The target is a rubrerythrin diiron-binding domain-containing protein, and the binder is a nanobody. The site lies on helices, along target residues K44 to S59 and T90 to N102. It mixes nonpolar side chains, such as L51, V97 and W98, with charged ones, such as K44, E55, K93 and E94.

Target sequence: MTVNESKFIIQKLIKYSMEELEMAEHYQKMMAHMEDSSAFSKFKEFANQELAHHEYDFSMAMSMAQKLKDENEIADVDEFINGIYKQNQTHWKEKIVWKIANAKPKTSR

Starting nanobody sequence: EVQLVESGGGLVQAGESLRLSCAASGSLSSMVYQGWYRQPPGKQREGVAAIGRLGLAFYAESVKGRFAISKANAKNTVYLQMNSLRPEDTAVYYCKVQLTSSDYWGQGTQVTVSS

In silico complex, binder last:
Amino acid sequence: MTVNESKFIIQKLIKYSMEELEMAEHYQKMMAHMEDSSAFSKFKEFANQELAHHEYDFSMAMSMAQKLKDENEIADVDEFINGIYKQNQTHWKEKIVWKIANAKPKTSR
Amino acid sequence: EVQLVESGGGLVQAGESLRLSCAASGSLSSMVYQGWYRQPPGKQREGVAAIGRLGLAFYAESVKGRFAISKANAKNTVYLQMNSLRPEDTAVYYCKVQLTSSDYWGQGTQVTVSS
């Protein structure tokens, strides 16, 4: 695989991983609006599925990025890899994970 | 069905360390995260640390830099290394396994940090 082919695939995996994280946050926010316990549980399930997909795509992107760096010692590759590492949204991920864990169905009277 | 075995709690002095372990077994193919929550005296349960199936780790802000979560991939066992313990870390610590559609909680282990 060429350097440019690797960069393209890594960028796609990062893009997919961020879209999955956004969807996880979307489902997590919907949980707070659910009075029905079945609907609450389904949105929690969807949020967790998106988090699992995110972890896979992000981890694969990081694995490929490390391989690209290990096999190529040129400034262009180093700059690309540093840009990829800066896209790690750790605080955003932690917020979603903790909000899912602490969520309760909407209380009705 | 998932079974959890917790160990490692106890009484320590401030500044000391403890290591908690949580071994999970059973139907774990849909596991997303395994981690630790704690309930301080008179307070609500709060998240401490979690680790994903592929090793991505997350921490509560209050424990970053002091606690470290790790896992033994082949055994579905998660460890929480708790360094530089403070009296405010006193709590019942619960292991949790999060599957896509359900979650399972351990029985809890007491950690007490005296000043």
């Amino acid at each position: 695989m060429t350097v440019n082919e690797s960069k393209f695939i890594i960028q796609k995996l990062i893009k997919y991983s961020m879209e999955e994280l956004e969807m996880a946050e979307h489902y997590q926010k919907m949980m707070a609006h659910m009075e029905d316990s079945s609907a609450f549980s389904k949105f929690k399930e969807f949020a967790n599925q998106e988090l699992a997909h995110h972890e896979y795509d992000f981890s694969m992107a990081m694995s490929m990025a490390q391989k690209l760096k290990d096999e190529n010692e040129i400034a262009d590759v180093d700059e690309f890899i540093n840009g990829i590492y800066k896209q790690n949204q750790t605080h955003w991920k932690e917020k979603i994970v903790w909000k899912i864990a602490n969520a309760k169905p909407k209380t009705s009277r | 069905e998932v079974q959890l075995v917790e160990s490692g709690g106890g009484l320590v002095q401030a500044g000391e360390s403890l290591r908690l372990s949580c071994a999970a077994s059973g139907s774990l193919s849909s596991m997303v995260y395994q981690g630790w929550y704690r309930q301080p005296p008179g307070k609500q349960r709060e998240g401490v640390a979690a680790i994903g199936r592929l090793g991505l780790a997350f921490y509560a802000e209050s424990v970053k830099g002091r606690f470290a979560i790790s896992k033994a991939n082949a055994k579905n066992t998660v460890y929480l290394q708790m360094n530089s313990l403070r009296p405010e870390d006193t709590a019942v610590y619960y292991c949790k396994v999060q599957l896509t559609s359900s979650d399972y909680w351990g029985q809890g282990t007491q950690v007490t940090v005296s000043s």

All structures and binding outcomes here are computed, not measured. Residues are numbered sequentially along each chain, without an antibody numbering scheme. Every mutation is in the binder, and the starting nanobody is the first lead.

## Design 1: T100I

The status of T100I is improved predicted affinity over the starting nanobody. In CDR3, T100 rests against target Q49. Isoleucine keeps that contact, reaches target E45 and makes a backbone hydrogen bond to target N48. The larger nonpolar side chain probably seats the loop better against the helix. This design becomes the current lead.

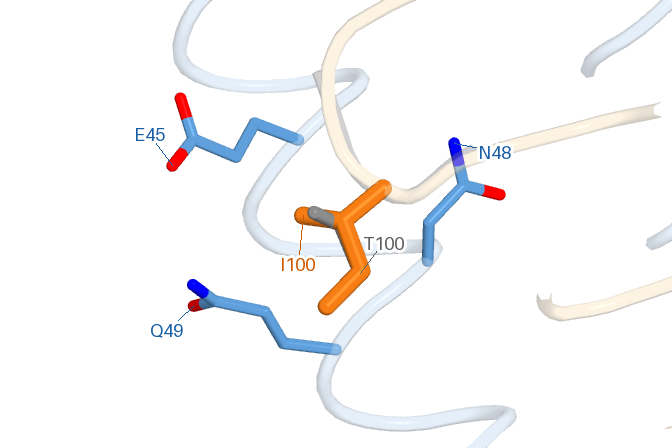
T100I beside target E45, N48 and Q49, with the old side chain gray, the new one orange and target residues blue. Only one of the repeated predictions is pictured each time, with dashes for its possible hydrogen bonds; the description keeps to bonds found in a majority of the models.

## Design 2: L99V

Carrying L99V, the binder is predicted to be far weaker than the current lead. L99, in CDR3, only grazes target N48, yet with valine there the complex cannot be modelled reliably. So slight a contact does not explain the loss, and leucine may instead support the shape of the loop.

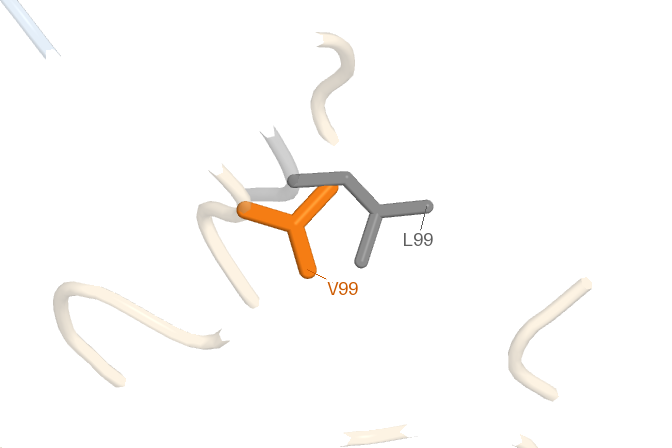
L99V, with no target residue near enough to be drawn.

## Design 3: L54F and L99V

The computed verdict on L54F with L99V is greatly reduced binding. In CDR2, F54 retains leucine's contacts with target E55 and Y56 and adds target S59. V99 makes a backbone hydrogen bond to target N48, while binder G55 loses its own to target E55. Because L99V alone is already damaging, we learn only that phenylalanine does not rescue it.

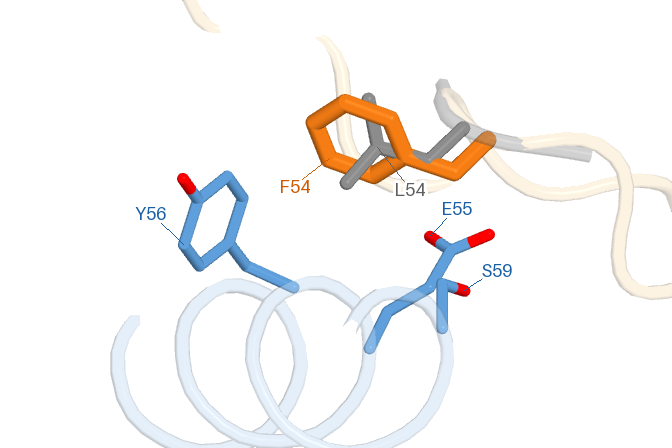
L54F beside target E55, Y56 and S59.

## Design 4: V32Q and G52H

If V32Q and G52H are applied, binding is expected to drop sharply. V32, in CDR1, lies against target N48 and A52, and G52, in CDR2, just brushes target E55. The mutant has no dependable pose. Both replacements are larger and more polar, so crowding is plausible, but either could be responsible.

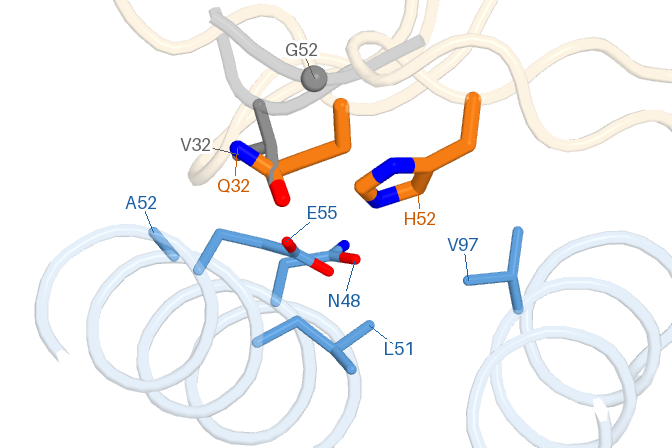
V32Q and G52H with target N48, L51, A52, E55 and V97.

## Design 5: R53Y and L56F

With R53Y and L56F introduced, predicted affinity rises. In CDR2, R53 holds target E55 through a backbone hydrogen bond. Y53 instead lies against target A52 and E55 and hydrogen bonds to the backbone of A52. F56 gives up leucine's backbone bond and packing with E55, keeps target F58, and reaches target S59 and M62.

The neighbors rearrange too. Binder L54 and G55 release E55, binder Y33 now packs against it and hydrogen bonds to it, and binder V32 meets target L51. Aromatic packing and side-chain hydrogen bonds appear to outweigh the lost backbone bonds. Both mutations enter the current lead.

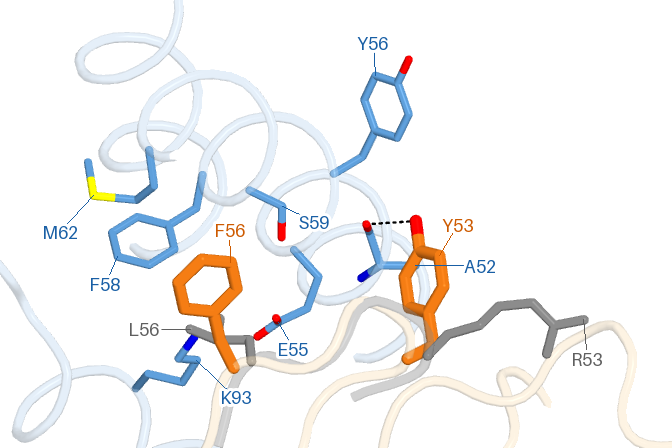
R53Y and L56F with target A52, E55, Y56, F58, S59, M62 and K93.

## Design 6: L54S and F58M

In short, L54S with F58M is predicted to bind less well. Binder L54 covers target Y56 and S59; serine loses Y56 and hydrogen bonds to target E55. In CDR2, binder F58 spans target K93, E94, V97 and W98, whereas methionine here touches only E94 and V97.

Binder Y53 also shifts off target A52 toward Y56 and S59, trading its bond to A52 for a backbone bond to E55, and binder Y33 loses target K93. The new polar contacts seem a poor exchange for these losses.

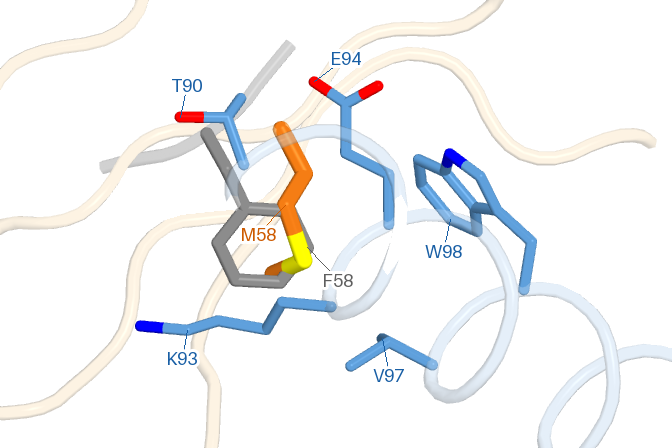
F58M beside target T90, K93, E94, V97 and W98.

## Design 7: F56S and F58M

For F56S with F58M, predicted affinity is improved over the current lead. Serine surrenders the ring's contacts with target F58, S59 and M62 but hydrogen bonds to target E55 and K93. A hydroxyl can both donate and accept, which suits this oppositely charged pair. This time M58 retains all of phenylalanine's partners. Binder Y59 gains a backbone bond to target E94, while binder Y33 loses target K93.

Methionine thus appears in both a weaker and a stronger design, so its effect remains unresolved. Both mutations are carried forward in the current lead.

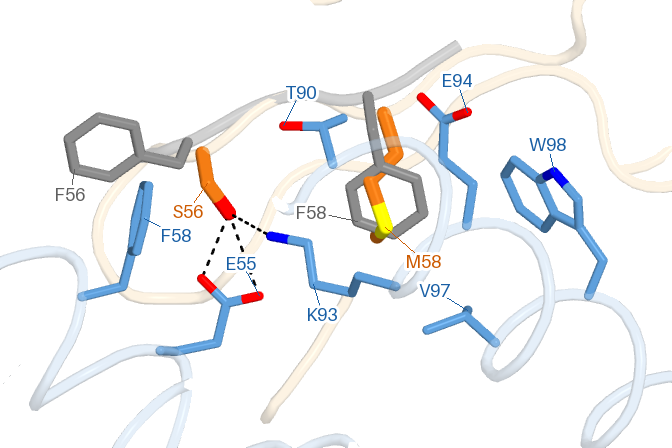
F56S and F58M with target E55, F58, T90, K93, E94, V97 and W98.

## Design 8: S56K

Carrying S56K, the binder is expected to be much weaker than the current lead. Serine's hydrogen bonds to target E55 and K93 give way to a model with no reliable placement. Lysine could in principle pair with E55, but it probably brings too much length and positive charge next to K93.

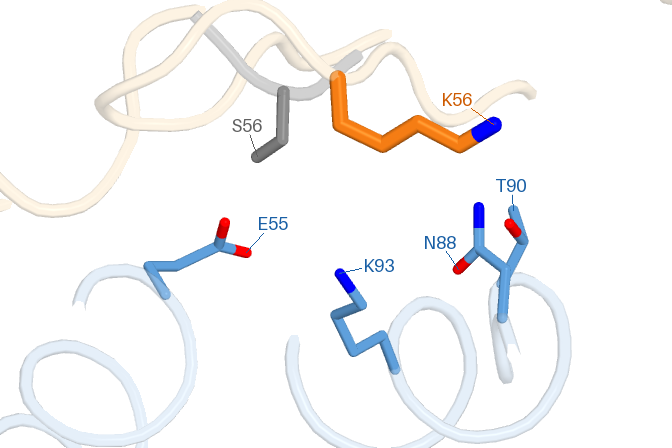
S56K beside target E55, N88, T90 and K93.

## Design 9: Y33F and Y53I

The verdict on Y33F with Y53I is a large predicted reduction in binding. In CDR1, F33 preserves tyrosine's packing on target L51, E55 and V97 but has no hydroxyl to bond with E55. I53 makes no consistent contact, forfeiting tyrosine's hold on target A52 and E55. Binder M58 also loses target W98. The cost cannot be divided between the mutations.

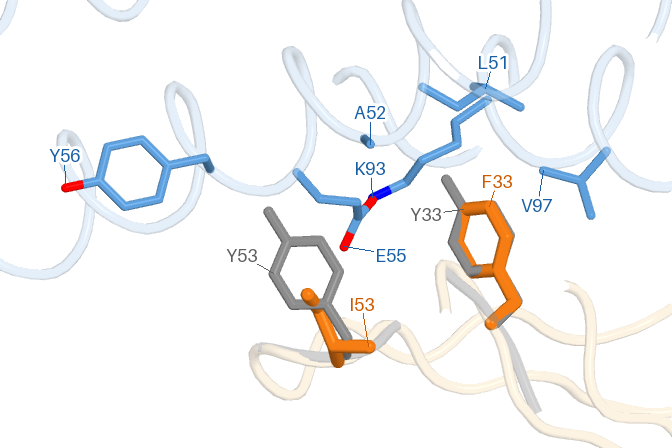
Y33F and Y53I with target L51, A52, E55, Y56, K93 and V97.

## Design 10: Y53A and D103K

If Y53A and D103K are applied, modelled binding goes down steeply. A53 loses target A52 and scarcely reaches E55. In CDR3, D103 forms a salt bridge with target K44, and lysine replaces this with neighboring positive charges. Binder V32 also loses A52, and binder Y33 loses its packing on target L51 and its bond to E55. Both lost packing and repulsion may contribute.

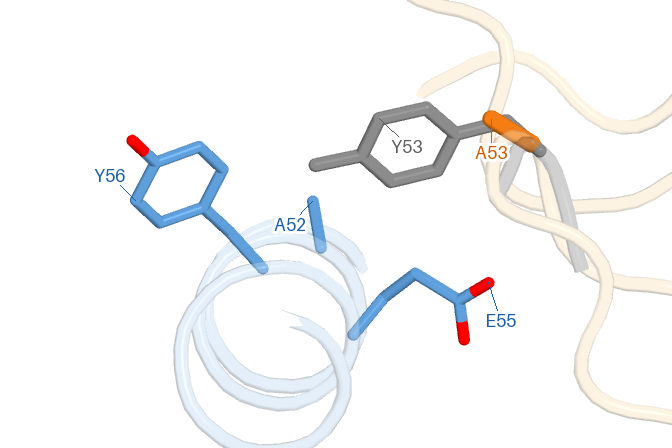
Y53A beside target A52, E55 and Y56.

## Design 11: Y53F

With Y53F introduced, predicted affinity falls. The ring still lies against target A52 and E55, but the hydrogen bond to the A52 backbone disappears. This mutation removes only the hydroxyl, so it is good evidence that the bond adds something beyond the ring's packing.

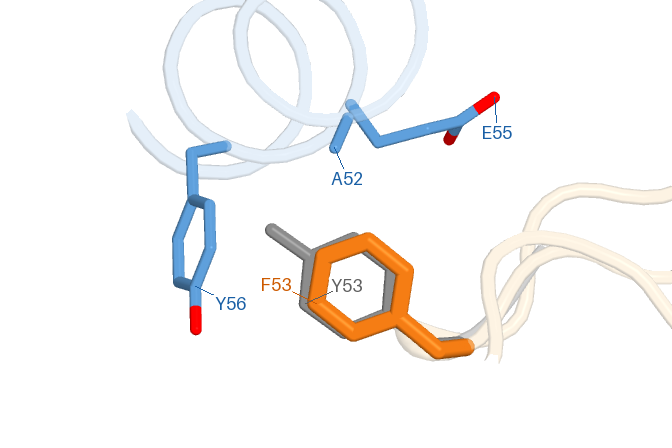
Y53F beside target A52, E55 and Y56.

## Design 12: Y33I

Put briefly, Y33I is predicted to bind far worse. Of tyrosine's partners, isoleucine keeps only target V97, losing L51 and both the packing and the hydrogen bond with E55. Binder L54 and G55 regain backbone bonds to E55, but these do not compensate. The position appears to need tyrosine's reach across the site.

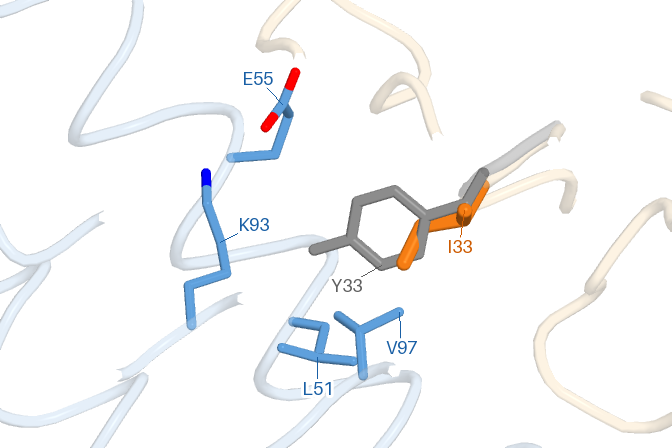
Y33I beside target L51, E55, K93 and V97.

## Design 13: L99I

The status of L99I is predicted affinity greatly diminished from the current lead. Where leucine grazes target N48, isoleucine makes a backbone bond to it. Binder I100 picks up target E45, and binder S56 loses its bond to target K93. These shifts hardly account for the result. Isoleucine and valine both branch at the beta carbon, which may disturb CDR3.

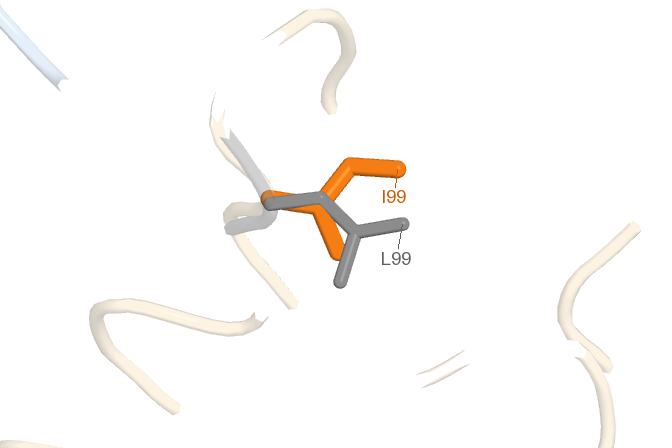
L99I, with no target residue within drawing range.

## Design 14: S56R and Y59R

Carrying S56R and Y59R, the binder is probably weaker than the current lead, by prediction. R56 replaces serine's bonds with a salt bridge to target E55, hydrogen bonds to target H54 and N88, and packing on target F58. However, its charge sits near target K93. In CDR2, R59 loses tyrosine's backbone bond to target E94 and only skims E94 and W98, and the salt bridge from framework K64 to E94 disappears. Repulsion and the loosened hold on E94 may together outweigh the gains.

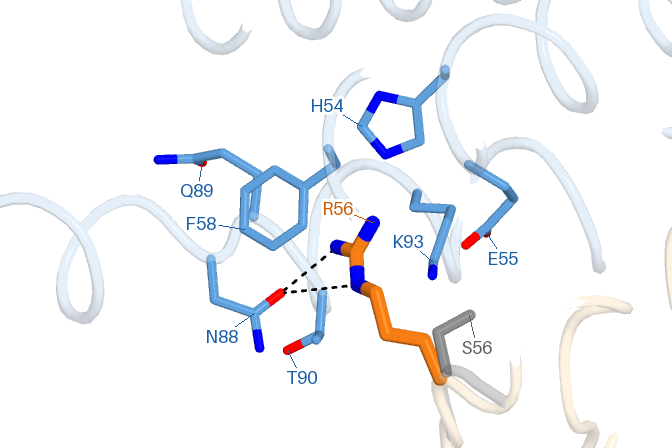
S56R beside target H54, E55, F58, N88, Q89, T90 and K93.

## Design 15: Y33D and I100H

The predicted verdict on Y33D with I100H is severely reduced binding, and no trustworthy pose emerges. Aspartate removes the ring that covers target L51 and V97 and would put negative charge near target E55. Histidine replaces the isoleucine that engages target N48 and Q49. Losing Y33 could suffice, so histidine's effect is unknown.

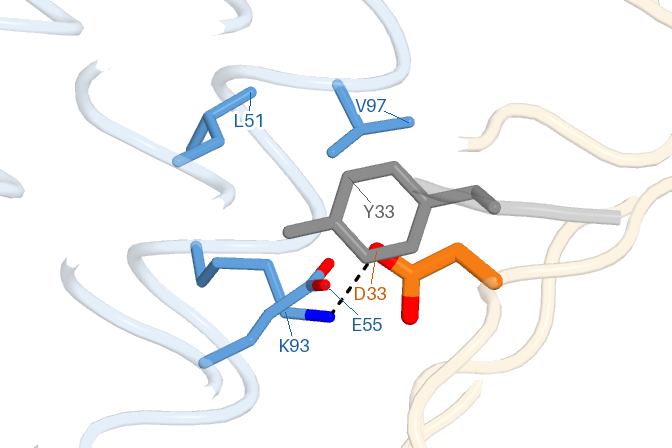
Y33D beside target L51, E55, K93 and V97.

## Design 16: Y33R and S101R

If Y33R and S101R are applied, binding is expected to fall far below that of the current lead. Y33 is central to the interface, while S101, in CDR3, is only in marginal contact with target E45. Each arginine has a target glutamate nearby, yet the complex cannot be placed with confidence. Complementary charge seems no substitute for the fit of Y33, although S101R may share the cost.

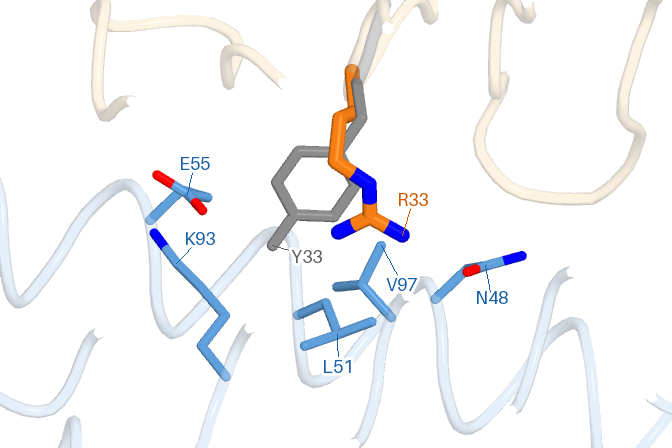
Y33R, laid onto the earlier design's pose, with target N48, L51, E55, K93 and V97.

## What the target wants from a binder

The best design overall is design 7, which differs from the starting nanobody by R53Y, L56S, F58M and T100I. It is predicted to bind far better than the start, and its interface is modelled with confidence.

Final sequence: EVQLVESGGGLVQAGESLRLSCAASGSLSSMVYQGWYRQPPGKQREGVAAIGYLGSAMYAESVKGRFAISKANAKNTVYLQMNSLRPEDTAVYYCKVQLISSDYWGQGTQVTVSS

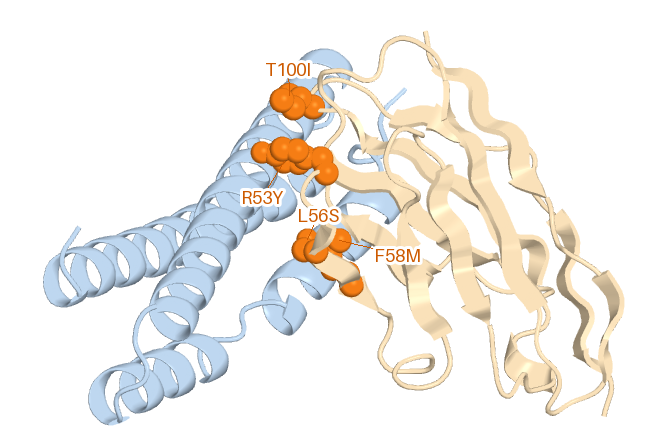
The final complex, with the target pale blue, the binder pale orange and side chains that differ from the start shown as orange spheres.

The predictions favor tyrosine at binder positions 33 and 53, each combining ring packing with a hydrogen bond: Y33 to target E55, and Y53 to the backbone of target A52. They favor isoleucine over threonine at 100, against target Q49, and leucine at 99 despite its minimal contact. At 56, small polar serine suits the space by target E55 and K93, although its benefit is seen only together with F58M.

Nonpolar and aromatic residues support this core. Binder V32 covers target L51 and A52, binder L54 meets target Y56, binder M58 spans target K93, E94, V97 and W98, and binder Y37 and A50 also lie against W98. At the edges, binder D103 pairs with target K44, and binder Y59 and K64 hold target E94. None of these supporting positions is tested alone.

The predictions argue against replacing either core tyrosine, beta branching at 99 and long positive side chains at 56. More tentatively, they disfavor larger polar residues at 32 and 52 and charge reversal at 103. Extra contacts appear to help only when the existing fit survives.